User: How does a binder grip a sheet whose exposed aromatic and aliphatic side chains are interspersed with charges? The target is a cystatin domain-containing protein from Dovyalis caffra, and the design is a 94-residue minibinder.

Target: MTVMMVDAVLPGWTPIEDLKDKHVVDIANFAITEYNKEAQAKLELDCVVKGDSLQVKTGALYRLVLAVKEEPDKKYVTGVYESLNNFKTLVYFDPDEVN

Starting design: MEEEEKLEVEIDRVGNNPDSERYLVLARRKGNVVAIGVIELEKETKKPKIKIIVLSGGKPVEVIKEADNAERFVFKSEEEIIELVKKILEEAEQ

The two are predicted to dock like this:
Amino acid sequence: MTVMMVDAVLPGWTPIEDLKDKHVVDIANFAITEYNKEAQAKLELDCVVKGDSLQVKTGALYRLVLAVKEEPDKKYVTGVYESLNNFKTLVYFDPDEVN
Amino acid sequence: MEEEEKLEVEIDRVGNNPDSERYLVLARRKGNVVAIGVIELEKETKKPKIKIIVLSGGKPVEVIKEADNAERFVFKSEEEIIELVKKILEEAEQ
């Protein structure tokens, strides 16, 4: 076994260490933009609260918990698939109705 | 060559909703992701809400939404959810 950067031999969900990383924020904003279009909403990202990612051969999946500016105590969960060509697809975006 | 095209499906629970269970679905064929989706199961009704994105070469080519397909099911396990996803994807490939 010689090359680990090109082949996801042991795929698993990895916690995102830097939630303020530009790419992570870009994924979150993409999800909000797509949700706003579908729901005719005007959410704005406040921050990414937590998340993880899964690397696959064709790209990456991101699972994020988001806070939005107008509802700081309300969280949303989202899943985004990003291909190696940076094409992004919203898989899900829903309120996180904890409790 | 029937076994070379086995569909391998995995699911992970996402979100924390007391009244429903939501699963992220990942389907692979020979290690390649061929579909990504979400299934939501309301605990009281047992009716799934399904969205599955079919990929070709890593790009979305179809979106399957079946809100009431499993109204005839009472899901007892993750295994039953996986089998439903396999059935949906096999029918879509025809």

Model: It has to cover the greasy patches without stranding polar groups away from water or a partner. All structures and binding outcomes here are computer predictions, not measurements. The starting binder lays its own sheet across target Leu61, Tyr81, Val91 and Tyr92, while its Arg22 forms a salt bridge with target Asp94.

User: The first step changes binder asparagine 17 to aspartate, valine 38 to threonine, aspartate 68 to glutamate and asparagine 69 to aspartate. What happens?

Model: Val38 rests on target Tyr92, Asn17 grazes target Pro95 and Glu97, and the other two lack steady contacts. Computed binding goes down sharply. No reliable pose emerges to explain why, though extra negative charge may suit this acidic edge poorly.

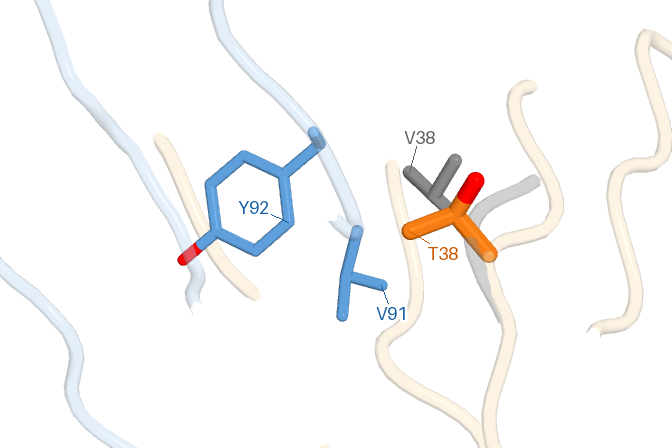
Valine 38 to threonine near target Val91 and Tyr92, with the old side chain gray, the new one orange and target residues blue. Each close-up shows one of several predicted models, with close polar atoms joined by dashes; a bond that most other predictions lack is treated as absent in the text.

User: What about glutamate 10 to tyrosine, aspartate 12 to leucine, arginine 13 to glutamine and isoleucine 53 to glutamate?

Model: Ile53 lies against target Thr89; of the others, only Asp12 even brushes the target, at Trp13 and Arg63. The variant comes out far behind in the prediction, with no dependable placement. Burying a charge at position 53 could be costly, but no substitution is isolated.

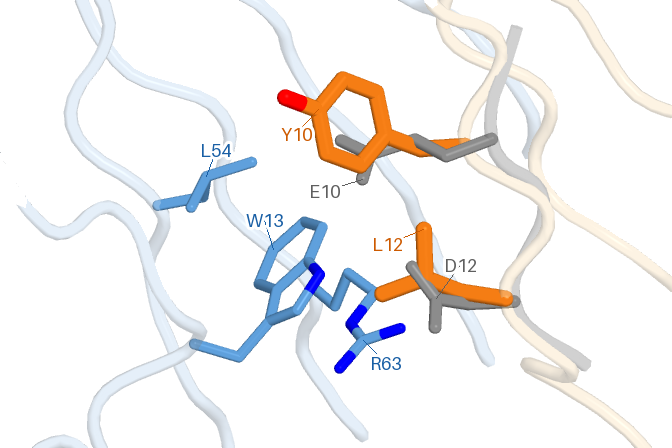
Aspartate 12 to leucine and glutamate 10 to tyrosine, overlaid on the earlier pose beside target Trp13, Leu54 and Arg63.

User: And asparagine 16 to aspartate, asparagine 32 to glutamate, valine 38 to threonine and isoleucine 53 to tyrosine?

Model: Asn16 makes a backbone hydrogen bond to target Asp96, Asn32 skims target Lys57, and Val38 and Ile53 meet target Tyr92 and Thr89. The set is predicted to boost binding and becomes the current lead. Thr38 and Tyr53 keep those partners and both reach target Val91. Elsewhere, Leu26 gains target Leu54 and Gly57 bonds to target Asn85, while hydrogen bonds to target Asp96, Leu90 and Tyr81 disappear. Broader packing may outweigh those losses, though the credit belongs to the group.

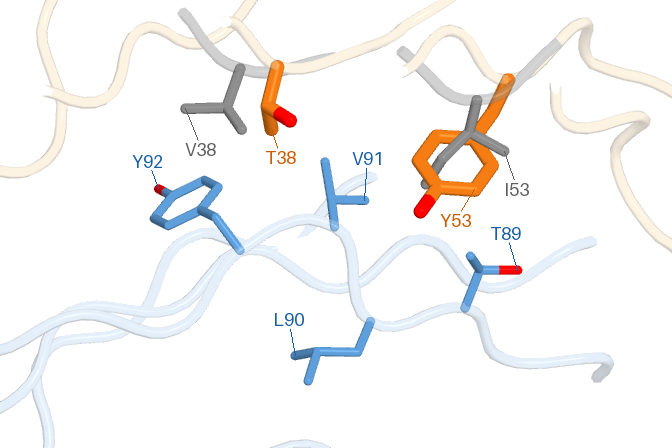
Isoleucine 53 to tyrosine and valine 38 to threonine along target Thr89 to Tyr92.

User: What follows from valine 14 to methionine, arginine 22 to tryptophan, arginine 28 to threonine and leucine 55 to isoleucine?

Model: Val14 and Arg22 touch target Tyr92, with Arg22 also bridging to Asp94. Arg28 grazes target Leu54, and Leu55 meets target Thr58 and Tyr81. This is expected to be a much weaker binder. Its pose is uncertain, so losing the salt bridge is only one possible cause.

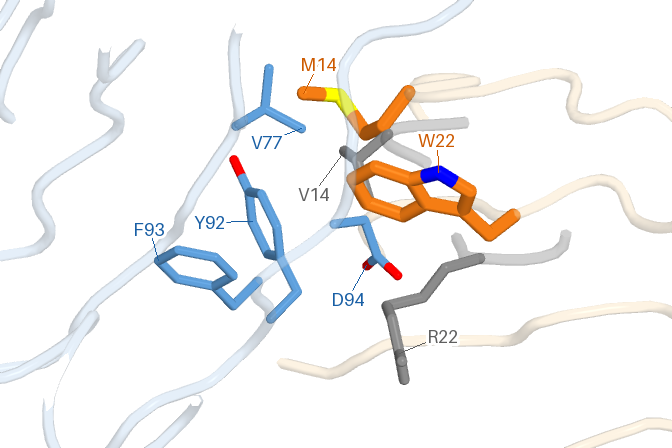
Arginine 22 to tryptophan and valine 14 to methionine near target Val77, Tyr92 and Asp94.

User: How about glycine 15 to arginine alone?

Model: Gly15, in the first strand, has no steady partner. Computed binding goes up, and Arg15 joins the current lead. It lies against target Val77 and forms another salt bridge to Asp94, while binder Asn17 now hydrogen-bonds to the backbone of target Pro95 and Glu97. The long, positive side chain probably anchors this edge, although Leu24 loses target Tyr92.

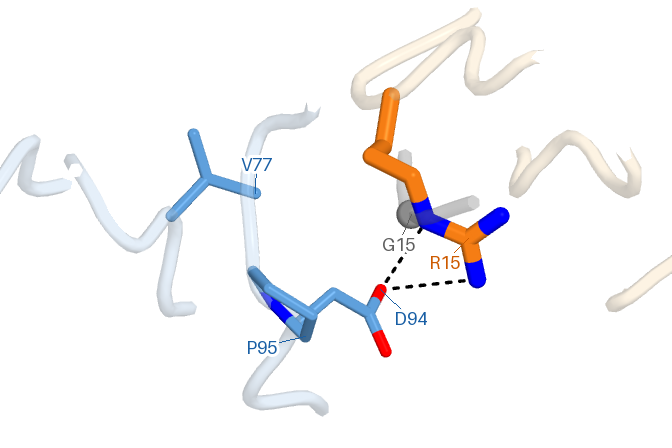
Glycine 15 to arginine beside target Val77, Asp94 and Pro95.

User: What does proline 18 to glutamine do?

Model: This loop proline touches target Asn99. The substitution is predicted to diminish binding. Glutamine keeps that contact, but Asn17 loses its hydrogen bonds, suggesting that proline's rigidity holds its neighbor in place.

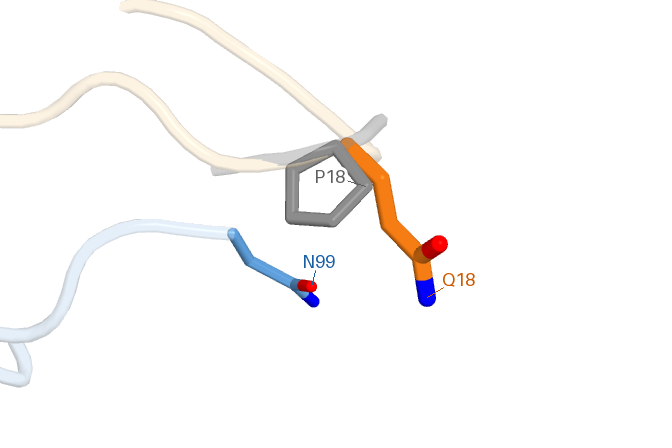
Proline 18 to glutamine near target Asn99, with the old binder overlaid on the new pose.

User: Suppose we change arginine 15 to asparagine, asparagine 17 to isoleucine, arginine 28 to valine and leucine 55 to aspartate?

Model: Arg15 and Asn17 hold the target's acidic edge, Arg28 brushes its Leu54, and Leu55 covers its Tyr81. The combination is predicted to destabilize the complex greatly. The binder shifts: Asn15 bonds to target Pro95's backbone but offers no salt bridge, Ile17 loses the hydrogen bonds, and Asp55 meets target Thr58 instead of Tyr81. Several losses probably add up.

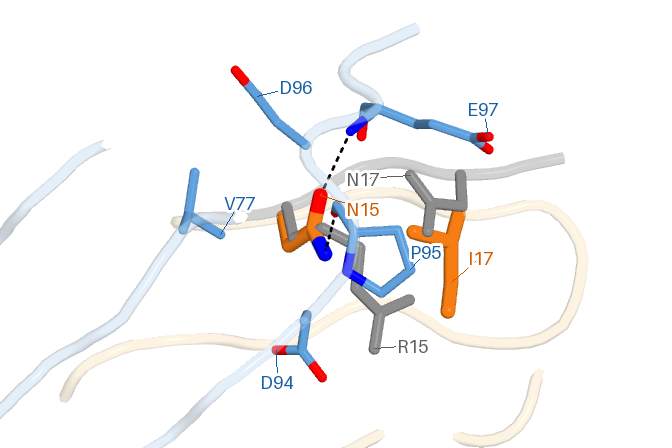
Arginine 15 to asparagine and asparagine 17 to isoleucine near target Val77 and Asp94 to Glu97.

User: And proline 18 to asparagine, glutamate 32 to tryptophan, glycine 37 to phenylalanine and glycine 58 to glutamine?

Model: Pro18 touches target Asn99, Glu32 now pairs with target Lys57, and both glycines make only glancing contact. In the prediction, this falls far behind. The pose moves, Trp32 spreads over target Gln55, Val56 and Lys57, and Asn17's hydrogen bonds vanish. Added bulk may displace the binder.

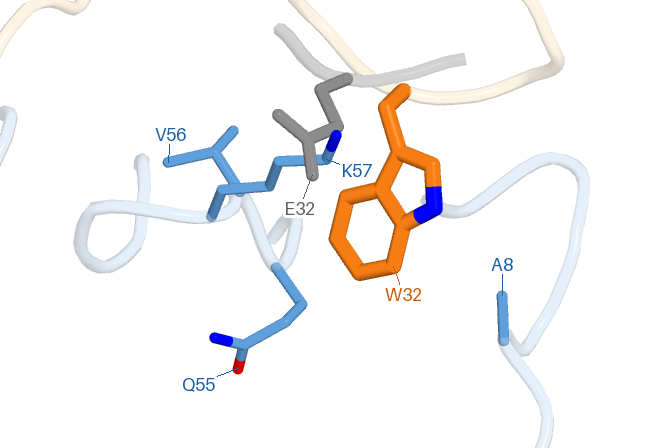
Glutamate 32 to tryptophan beside target Gln55, Val56 and Lys57.

User: What about asparagine 17 to aspartate by itself?

Model: Asn17 bonds to the backbone of target Pro95 and Glu97. Computed binding drops steeply. Aspartate only grazes them, and Arg15 loses target Val77. Although similar in shape, aspartate's side chain cannot donate hydrogen bonds, and the nearby target acids probably repel it.

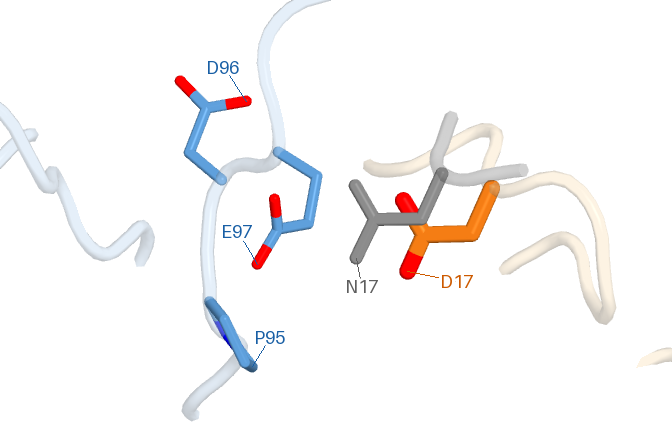
Asparagine 17 to aspartate near target Pro95, Asp96 and Glu97.

User: How does the design fare with glycine 31 to aspartate, glutamate 32 to asparagine, isoleucine 36 to valine and isoleucine 82 to leucine?

Model: Glu32 pairs with target Lys57 and Ile36 sits against target Leu61 and Tyr81; the others have no steady partners. A far weaker binder is expected. Asn32 touches Lys57 without a salt bridge, Val36 trades target Tyr81 for Val91, and Asn17's bonds break. The individual effects cannot be separated.

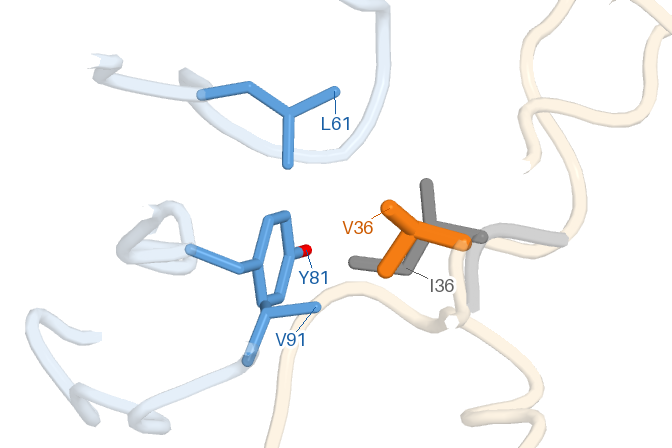
Isoleucine 36 to valine among target Leu61, Tyr81 and Val91.

User: And serine 56 to glutamine?

Model: This loop serine just reaches target Thr58. Predicted binding is about the same, so the current lead stays. Glutamine finds no steady partner. Contacts with target Leu54 and Phe87 disappear, perhaps offset by a backbone hydrogen bond from binder Gly58 to target Tyr81.

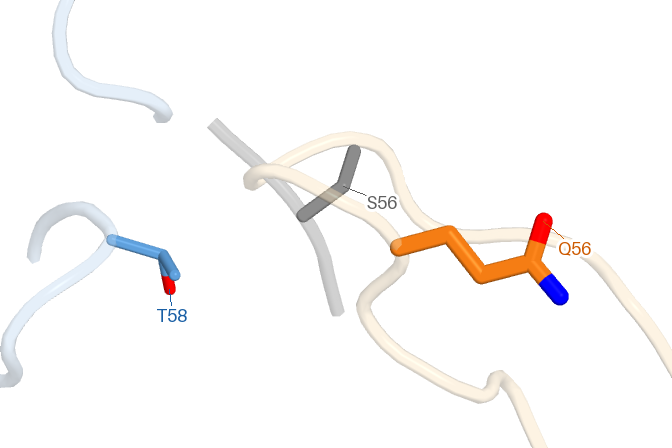
Serine 56 to glutamine near target Thr58.

User: What happens with glutamate 32 to aspartate?

Model: Glu32 forms the salt bridge to target Lys57. The variant comes out level in the prediction and is not kept. Aspartate preserves the bridge, so charge seems to matter more than length.

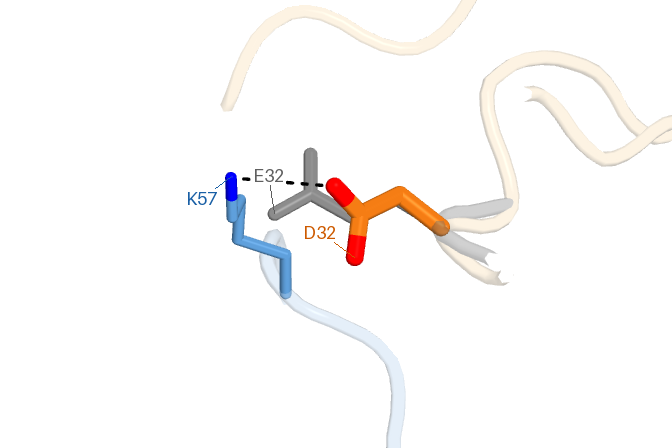
Glutamate 32 to aspartate beside target Lys57.

User: How about aspartate 12 to proline?

Model: Asp12, in the first strand, brushes target Arg63. Computed binding hardly moves, and the current lead stands. Pro12 has no steady contact, and Arg22 loses some packing against target Asp94. Proline often disrupts strands, and the contacts do not explain its tolerance here.

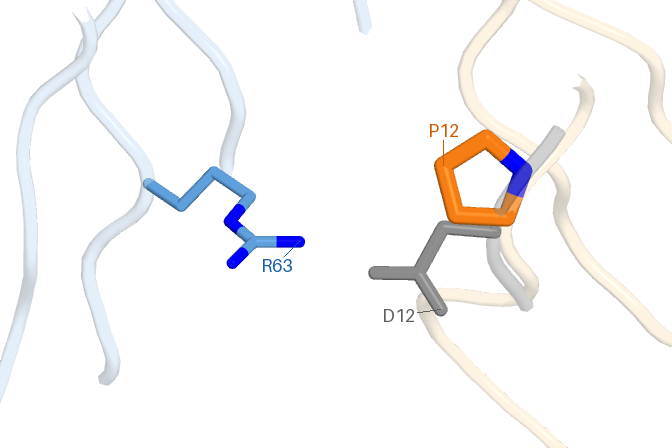
Aspartate 12 to proline near target Arg63.

User: What does glutamate 32 to tryptophan do alone?

Model: Again the glutamate starts paired with target Lys57. This step is predicted to diminish binding greatly. Tryptophan touches target Leu10, Pro11 and Lys57, but the salt bridge goes, as do Asn17's hydrogen bonds. The large ring may nudge the binder out of alignment.

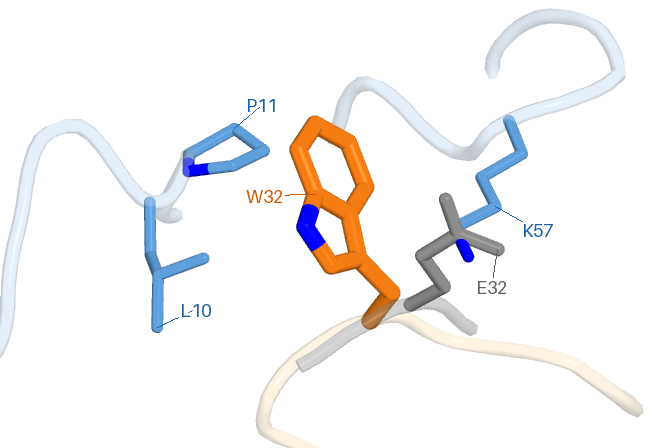
Glutamate 32 to tryptophan with target Leu10, Pro11 and Lys57.

User: And glutamate 10 to aspartate, arginine 15 to methionine, leucine 24 to arginine and valine 33 to tyrosine?

Model: Glu10 has no steady partner. Arg15 holds target Val77 and Asp94, Leu24 meets target Trp13 and Arg63, and Val33 touches target Val56. The prediction puts this far behind. In a shifted pose, Arg24 bonds to target Tyr92 and Tyr33 adds target Leu54, but position 15's salt bridge and Asn17's bonds are gone. Those losses plausibly outweigh the gains.

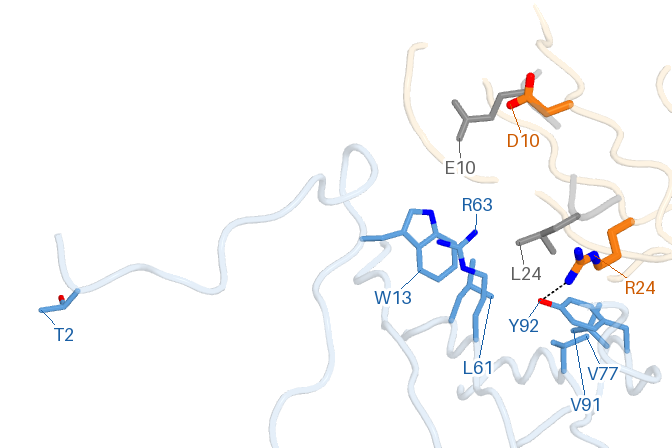
Leucine 24 to arginine and glutamate 10 to aspartate near target Trp13, Arg63 and Tyr92.

User: What about leucine 55 to serine?

Model: Leu55 leans from a loop onto target Tyr81. Computed binding goes down heavily. Serine scarcely reaches the ring, and binder Pro60 loses it too. A small polar side chain probably leaves this aromatic patch poorly covered, despite new contacts elsewhere.

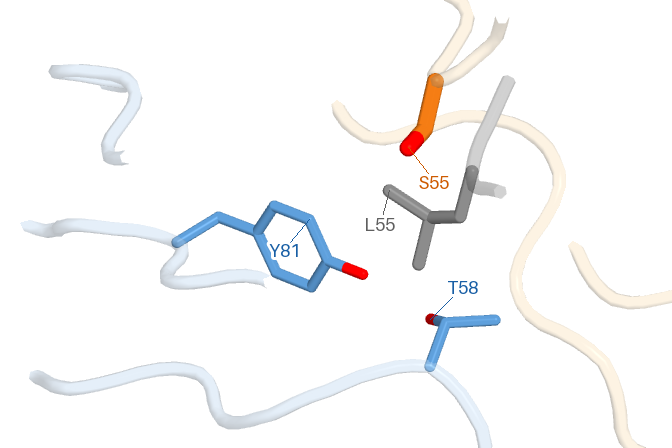
Leucine 55 to serine beside target Thr58 and Tyr81.

User: And leucine 24 to glutamine?

Model: Leu24, in the second strand, lies against target Trp13 and Arg63. Expected binding is essentially unchanged, and leucine stays. Glutamine keeps both contacts, suggesting that this spot accepts a polar side chain of similar size.

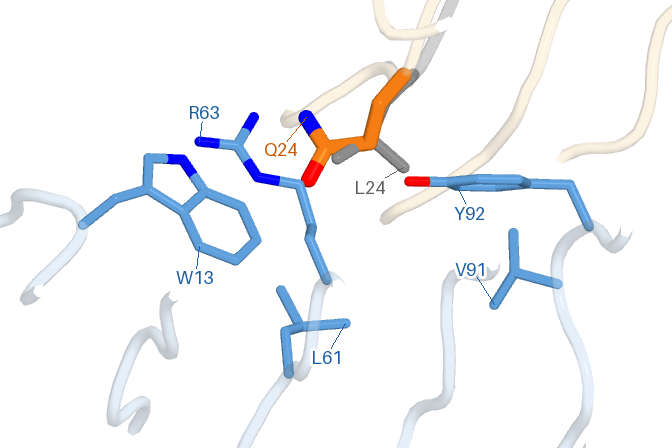
Leucine 24 to glutamine near target Trp13, Arg63 and Tyr92.

User: What comes of lysine 6 to asparagine, valine 9 to arginine, glutamate 10 to alanine and leucine 24 to isoleucine?

Model: Only Leu24 has steady contacts, with target Trp13 and Arg63. The set is predicted to destabilize the complex severely, leaving no trustworthy pose. Isoleucine's branching might fit badly, or Arg9 might disturb the binder's fold; the contacts cannot say.

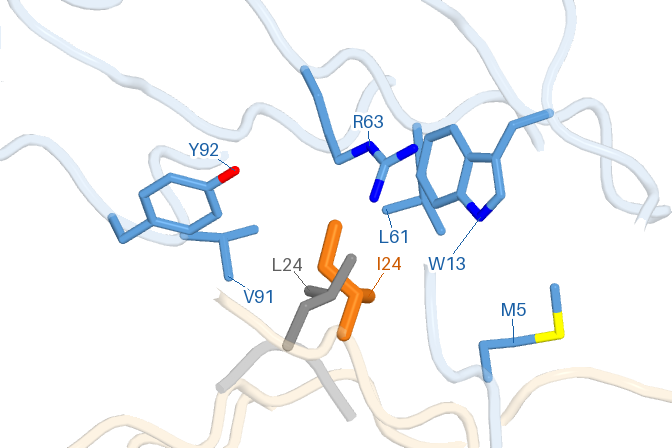
Leucine 24 to isoleucine near target Trp13, Leu61 and Arg63.

User: Which design is best overall?

Model: The current lead from the fifth step, expected to bind far more strongly than the start. It carries asparagine 16 to aspartate, asparagine 32 to glutamate, valine 38 to threonine, isoleucine 53 to tyrosine and glycine 15 to arginine.

Final design: MEEEEKLEVEIDRVRDNPDSERYLVLARRKGEVVAIGTIELEKETKKPKIKIYVLSGGKPVEVIKEADNAERFVFKSEEEIIELVKKILEEAEQ

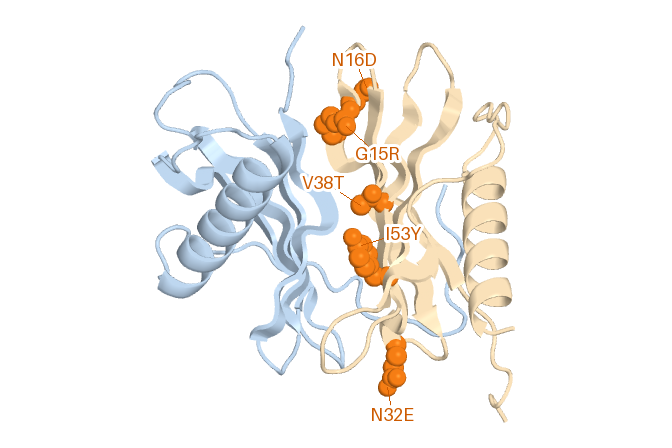
The final complex, with the target pale blue, the binder pale orange and side chains that differ from the start as orange spheres.

User: So what does this target want from a binder?

Model: At the acidic edge, the predictions favor arginine at binder position 15, joining Arg22 at target Asp94, and a neutral hydrogen-bond donor, Asn17, followed by Pro18. Opposite target Lys57 they favor either acid at position 32.

On the nonpolar surface they favor a hydrophobic residue such as Leu55 over target Tyr81. Binder Val14, Ile36, Thr38, Tyr53 and Pro60 extend that cover, though none is tested alone. Positions 12, 24 and 56 each tolerate the single substitution tried.

The predictions argue against negative charge at 17, losing proline at 18, a bulky aromatic at 32 and a small polar residue at 55. Once Asn17's hydrogen bonds are in place, no variant that loses them keeps its computed binding, whatever it gains elsewhere.